Researcher: What surface does this minibinder cover on the Streptomyces globin?

Target: MGRTQNATEDVSADGRDSRPVDVETMRATVRRLLSASAPPEAAELETLTQLLRGHIAVLIPEVQAAADAMPEDDIPRYCALACIGEAHRKVGIDAGPGLPNQLAHARRLARVVNALVDHHESLG

Starting binder: MEGLTEEEREEREREEREREKREFLERVDEFMRRAMKRRGYKSLEAYYEDRREEIEELLRMIEELFR

Predicted structure:
């Protein structure tokens, strides 16, 4: 329920003041990995990977709740749930050694974040 | 897989993405067939046509997810 989407000064971390998912920030993280002209260096890549993991952790319960409210056997519902399953699989895999493997892993996480945001926006 | 050329690494990554995509599509197909039966459709083509817009959106998501 929590319809408090206001940008008022009441931005406390109390659960009563639900905030919208910060889609703009999440998509910016994705663009840094998928659209930038130069790949990140190792230190930035590690930071981006942790940000993507955090974005996924925030998105999963939001998308899950929206999907749970939909009819059983609904195609958009299943798509969202399947995307959540893929997110869990990707987060659970360790990247291989070396920058190229770490970059490929981060980009896979970025694509998952992008898809989860799409579901959040479409179901929400 | 140290020692791979850049070309070999790119090929392995492409093959891995294609495998992951195929596995994902298999799970989707399994779901769609069950949903089709519950809804009384006799063929998957008829079910997909009635849900065309949703199926097209799903396929677009899959293409982006595994690009």
């Amino acid at each position: 329920m929590g319809r408090t989407q206001n940008a008022t000064e009441d931005v406390s971390a109390d659960g009563r003041d639900s905030r919208p998912v910060d889609v703009e920030t999440m998509r910016a993280t994705v663009r840094r990995l998928l659209s930038a002209s130069a790949p990140p260096e190792a230190a930035e890549l590690e930071t981006l990977t942790q940000l993507l993991r955090g974005h996924i952790a925030v998105l999963i319960p939001e998308v899950q709740a929206a999907a749970d409210a939909m009819p059983e056997d609904d195609i958009p519902r299943y798509c969202a749930l399947a995307c959540i399953g893929e997110a869990h699989r990707k987060v659970g895999i360790d990247a291989g050694p070396g920058l190229p493997n770490q970059l490929a892993h981060a980009r896979r996480l970025a694509r998952v974040v992008n898809a989860l945001v799409d579901h959040h926006e479409s179901l929400g | 897989m140290e020692g791979l050329t850049e070309e070999e690494r790119e090929e392995r990554e492409r093959e891995e993405r294609e495998r992951e995509k195929r596995e994902f599509l298999e799970r989707v197909d399994e779901f769609m067939r069950r949903a089709m039966k519950r809804r009384g459709y006799k063929s998957l083509e008829a079910y997909y046509e009635d849900r065309r817009e949703e199926i097209e959106e799903l396929l677009r998501m899959i293409e982006e997810l595994f690009r």

Modeller: Its two helices cover a largely nonpolar target patch around Ile75, Tyr78, Cys79, Ala82 and Val112. Around it lie the target's acidic loop at Asp73, its charged Glu86 and Arg108, and another loop around Pro100. Every structure and binding outcome here is computed rather than measured.

Researcher: Replacements are always in the binder, and residues numbered above 67 are the target's. Each round starts from the parent sequence, the best so far. What about arginine 27 to tyrosine with phenylalanine 31 to alanine?

Modeller: The pair is predicted to bind far worse. In the parent, Arg27 forms a salt bridge with target Glu86, and Phe31 rests against target Tyr78. The variant cannot be placed reliably, so its contacts are unknown.

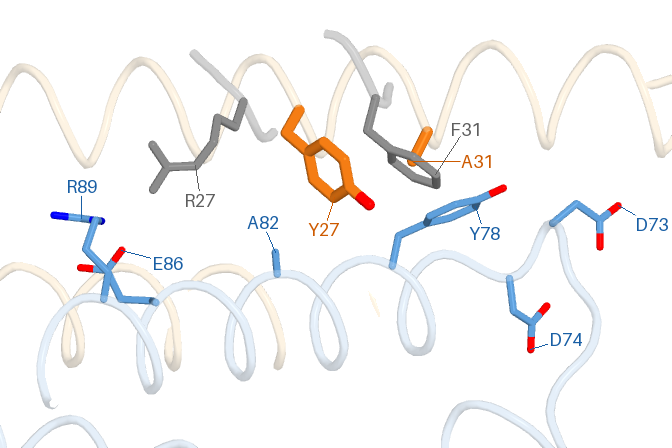
Arginine 27 to tyrosine and phenylalanine 31 to alanine near target Tyr78 and Glu86, with old side chains gray, new ones orange and target residues blue. In every panel, a dashed line is a polar contact in that particular model; only those that persist from model to model count as bonds in the text.

Researcher: Phenylalanine 31 to lysine with glutamate 64 to asparagine?

Modeller: Predicted binding is about the same. Lys31 still lies against target Tyr78, perhaps because its long carbon chain substitutes for the ring. Position 64 only grazes target Arg111 either way.

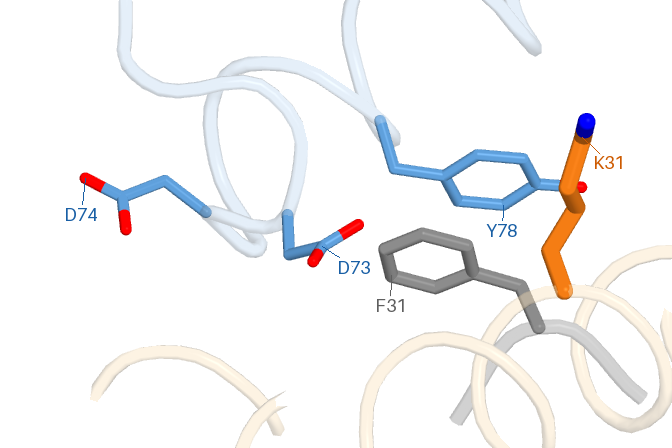
Phenylalanine 31 to lysine, with target Asp73, Asp74 and Tyr78.

Researcher: Arginine 38 to asparagine with glutamate 64 to serine?

Modeller: Modelled binding hardly changes. Both positions are peripheral: Asn38 brushes target Asp73 where arginine had no steady contact, and Ser64 stays at the fringe of target Arg111.

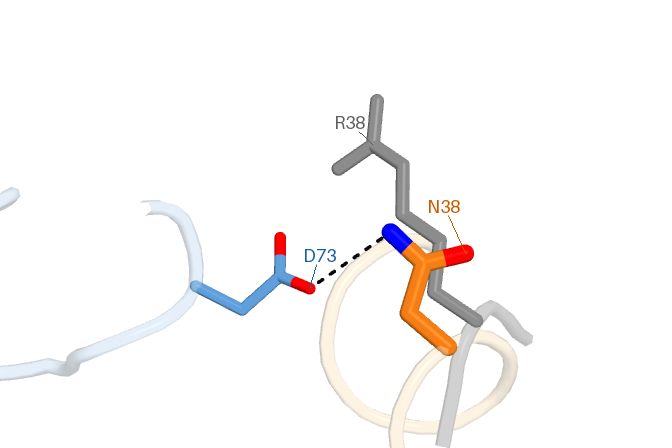
Arginine 38 to asparagine, with target Asp73.

Researcher: Valine 28 to leucine with tyrosine 47 to arginine?

Modeller: This is less likely to bind, by the model. Leu28 keeps valine's contact with target Tyr78 and adds Cys79. Arg47 makes a salt bridge and a backbone hydrogen bond with target Asp73, which tyrosine only skimmed. Binder Arg51 leaves target Ile75, but the contacts don't clearly explain the decline.

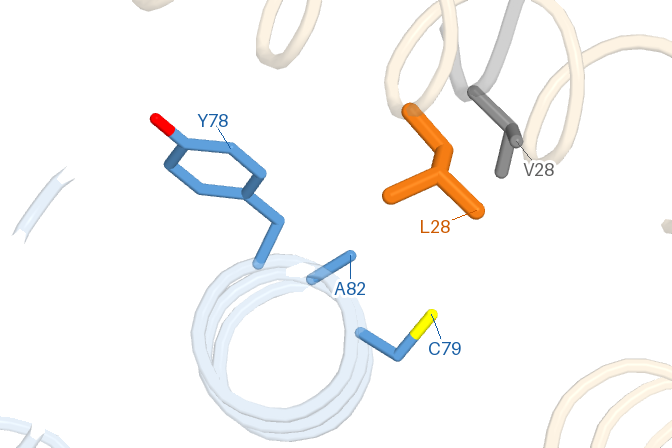
Valine 28 to leucine, with target Tyr78, Cys79 and Ala82.

Researcher: Glutamate 16 to alanine with leucine 58 to asparagine?

Modeller: Together they are predicted to diminish binding. Ala16 gives up a salt bridge with target Arg108, and Asn58 puts a polar amide against target Pro76 and Cys79, where leucine offered Cys79 a nonpolar partner. Either could be costly.

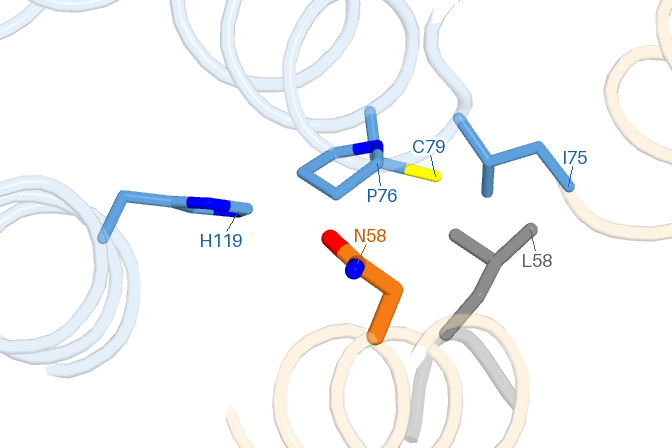
Leucine 58 to asparagine, with target Pro76 and Cys79.

Researcher: Arginine 9 to tyrosine with arginine 27 to phenylalanine?

Modeller: The variant is predicted to bind worse. Tyr9 trades target Pro100 for Gly96, Pro97 and Asn101, and hydrogen-bonds to the Asp94 backbone. But Phe27 cannot keep the salt bridge to target Glu86, and bridges to Arg108 also disappear, possibly outweighing those gains.

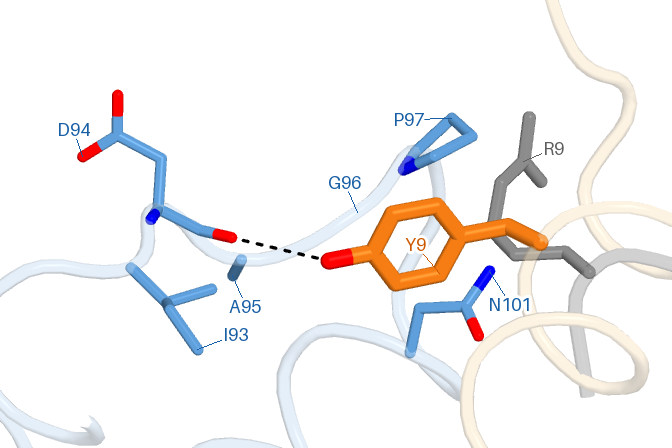
Arginine 9 to tyrosine near target Asp94, Pro97 and Asn101, with the old binder overlaid on the new pose.

Researcher: Glutamate 16 to aspartate with phenylalanine 31 to valine?

Modeller: By the model, this is far less likely to bind. Asp16 keeps the bridge to target Arg108 and Val31 still meets Tyr78, so the contacts explain little. Short, branched valine may cover that ring less well than phenylalanine or lysine, and it suits helices less.

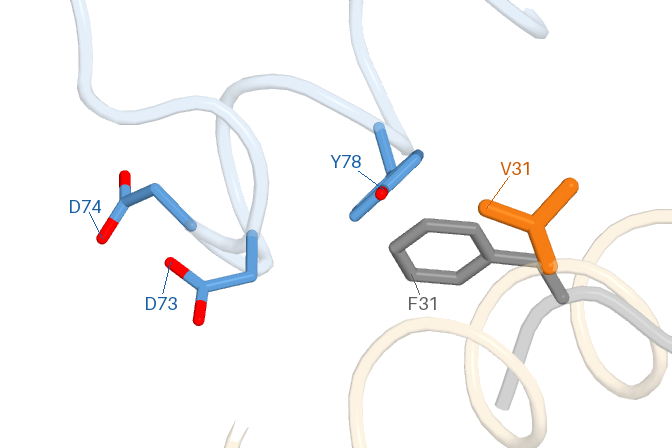
Phenylalanine 31 to valine, with target Asp73, Asp74 and Tyr78.

Researcher: And phenylalanine 31 to valine with arginine 67 to asparagine?

Modeller: That is also predicted to bind far worse, and no reliable placement emerges. Terminal Arg67 only grazed target Arg111, so suspicion falls on valine replacing the ring against Tyr78, though neither round isolates it.

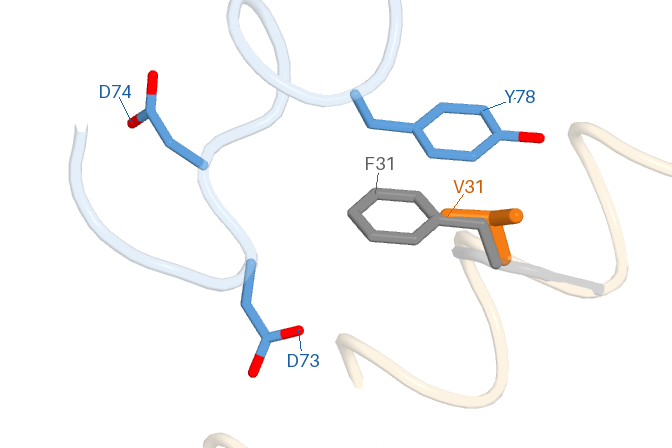
Phenylalanine 31 to valine near target Tyr78, with the variant overlaid on the earlier pose.

Researcher: Methionine 32 to phenylalanine with arginine 51 to lysine?

Modeller: These are predicted to boost binding, and both enter the parent sequence. The positions, one on each helix, touch target Ile75 before and after, and binder Phe31 now joins them. A snugger enclosure of that nonpolar side chain is plausible, but neither replacement can be credited alone.

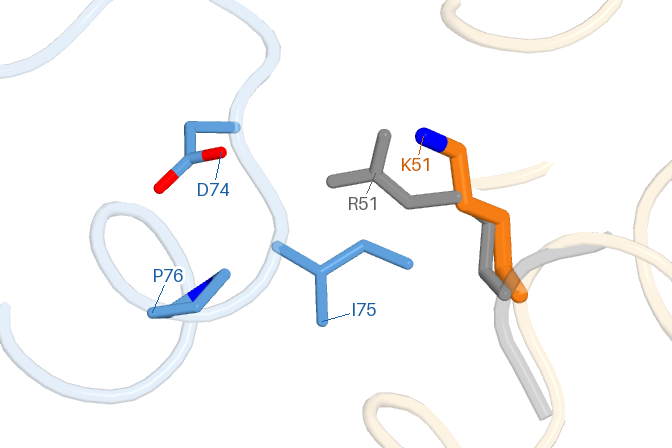
Arginine 51 to lysine, with target Asp74, Ile75 and Pro76.

Researcher: Arginine 27 to tyrosine with glutamate 64 to asparagine?

Modeller: Predicted binding is far worse. Tyr27 gains a backbone hydrogen bond with target Tyr78, which Arg27 only brushes in this parent, while position 64 remains marginal. Those contacts don't explain it, though every variant with an aromatic at 27 has fared poorly.

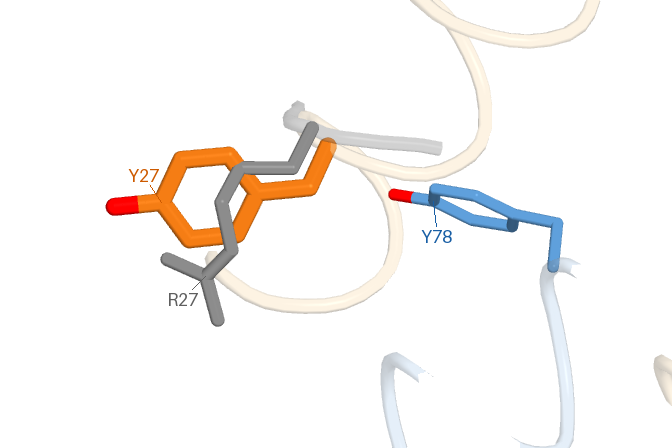
Arginine 27 to tyrosine, with target Tyr78.

Researcher: Leucine 65 to arginine alone?

Modeller: It makes the design far less likely to bind, by the model. Leucine sat against target Val112; the binder now docks differently, with Arg65 against Tyr78. The original nonpolar site probably accommodates a charge poorly.

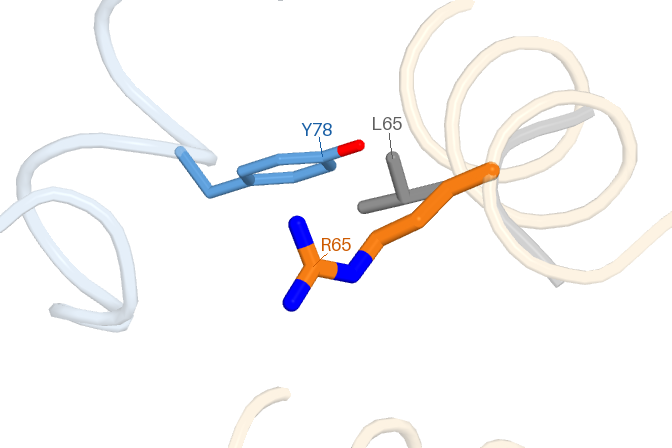
Leucine 65 to arginine near target Tyr78, with the old binder overlaid on the new pose.

Researcher: Arginine 9 to tryptophan?

Modeller: This is predicted to bind better, and Trp9 joins the parent sequence. Arginine scarcely reached target Asn101, whereas tryptophan lies against Pro100, Asn101 and Ala104 and hydrogen-bonds to Asn101. A broad ring bearing a hydrogen-bond donor seems to suit this partly polar surface.

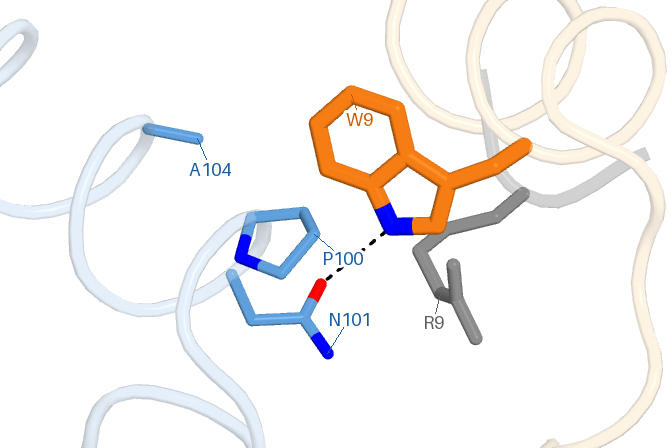
Arginine 9 to tryptophan, with target Pro100, Asn101 and Ala104.

Researcher: Phenylalanine 32 to tyrosine?

Modeller: It is predicted to diminish binding sharply. The ring keeps target Ile75 and adds Tyr78. The only chemical difference is a hydroxyl, which may be costly to strip of water in this nonpolar cluster.

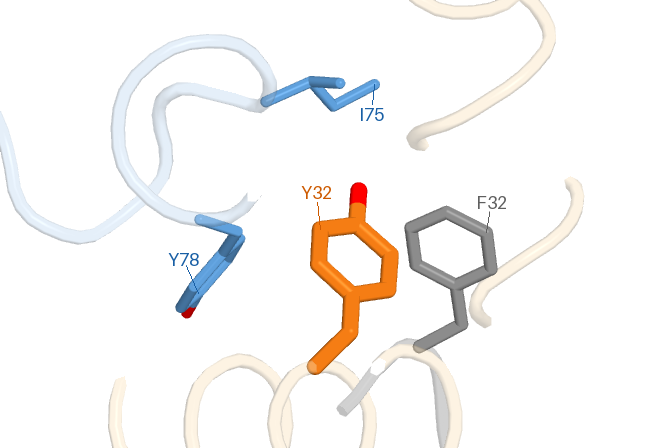
Phenylalanine 32 to tyrosine, with target Ile75 and Tyr78.

Researcher: Glutamate 20 to leucine with leucine 65 to phenylalanine?

Modeller: Predicted binding stays about level, so the parent stands. Leu20 exchanges salt bridges with target Lys90 and Arg108 for contact with Arg89. In a shifted pose, Phe65 leaves target Val112, keeps Glu86, and gains Cys83 and a backbone hydrogen bond with Lys90. Gains and losses may cancel.

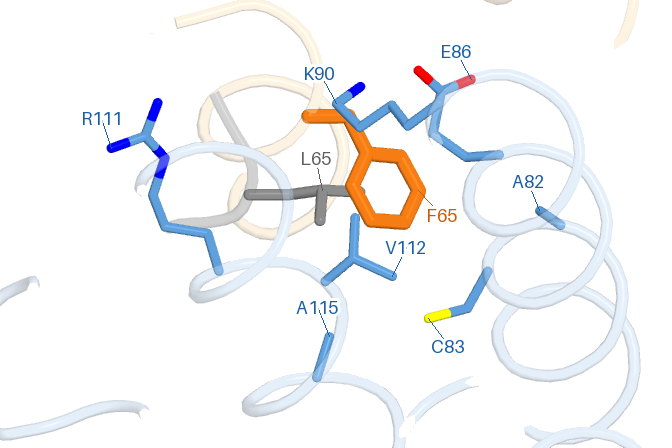
Leucine 65 to phenylalanine, with target Cys83, Glu86, Lys90 and Val112.

Researcher: Valine 28 to glycine with leucine 59 to tyrosine?

Modeller: The result is more likely to bind, by the model, and both are carried forward. Gly28 swaps side-chain contact with target Tyr78 for a backbone hydrogen bond, perhaps by making room for the ring. Position 59 has no steady target contact either way, yet could contribute. Elsewhere, binder Glu6 gains target Pro97, Gly98 and Asn101, while Trp9 leaves Pro100 and Ala104.

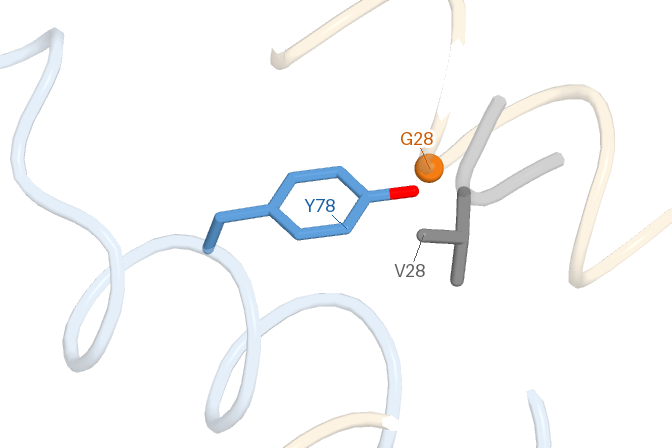
Valine 28 to glycine, with target Tyr78.

Researcher: Leucine 58 to phenylalanine?

Modeller: It is about as likely to bind, by the model, and isn't kept. Phe58 retains target Cys79 and adds Tyr78, but binder Gly28 loses its hydrogen bond there, possibly an even trade.

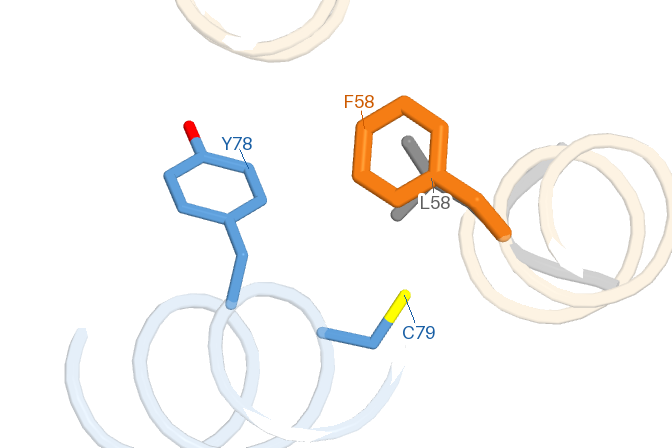
Leucine 58 to phenylalanine, with target Tyr78 and Cys79.

Researcher: Alanine 35 to phenylalanine with glutamate 64 to lysine?

Modeller: This pair is predicted to bind worse. Phe35 presses against target Asp73, which alanine only grazed, and Lys64 skims Arg111 and Asp118. The pose shifts, with binder Glu6 losing its loop contacts and Trp9 regaining its earlier ones. A bulky nonpolar ring may fit the acidic loop poorly.

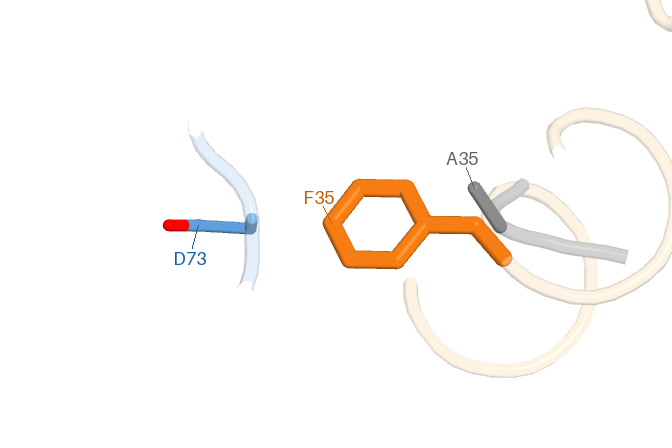
Alanine 35 to phenylalanine near target Asp73, with the old binder overlaid on the new pose.

Researcher: Arginine 38 to valine?

Modeller: Modelled binding is essentially unchanged, so arginine stays. A salt bridge with target Glu72 gives way to contact with Asp73, suggesting that this bridge is dispensable.

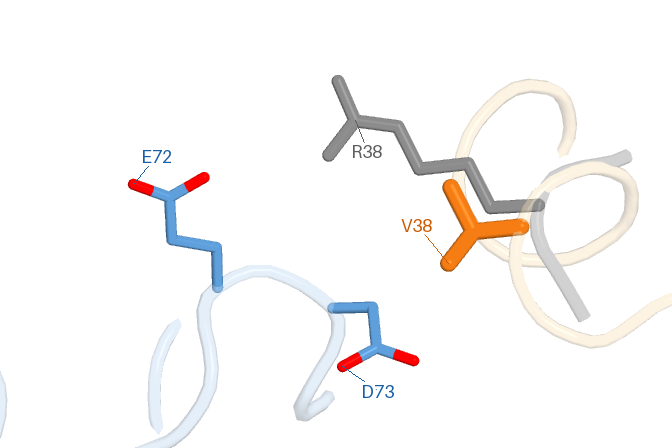
Arginine 38 to valine, with target Glu72 and Asp73.

Researcher: Which design is best overall?

Modeller: The one carrying Trp9, Gly28, Phe32, Lys51 and Tyr59. It is predicted to bind far better than the start, with a confidently modelled interface.

Its sequence: MEGLTEEEWEEREREEREREKREFLERGDEFFRRAMKRRGYKSLEAYYEDKREEIEELYRMIEELFR

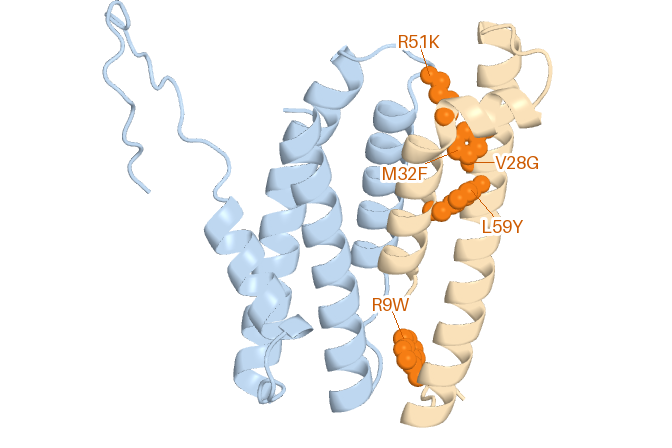
The final complex, with the target pale blue, the binder pale orange and side chains that differ from the start as orange spheres.

Researcher: What does this target want from a binder?

Modeller: The predictions favor enclosing target Ile75 with rings and carbon chains, including binder Phe31, Phe32, Tyr47, Lys51 and Ile55. Beside target Tyr78, they favor a long side chain at 31 and glycine at 28, though that glycine appears only together with Tyr59. Nonpolar residues at binder 58, 61 and 65 cover target Cys79, Cys83 and Val112, and tryptophan at 9 suits the loop leading to Asn101. Position 38 is tolerant.

They argue most directly against tyrosine at 32 and arginine at 65. Paired replacements also cast doubt on alanine or valine at 31, aromatics at 27 and, more tentatively, asparagine at 58.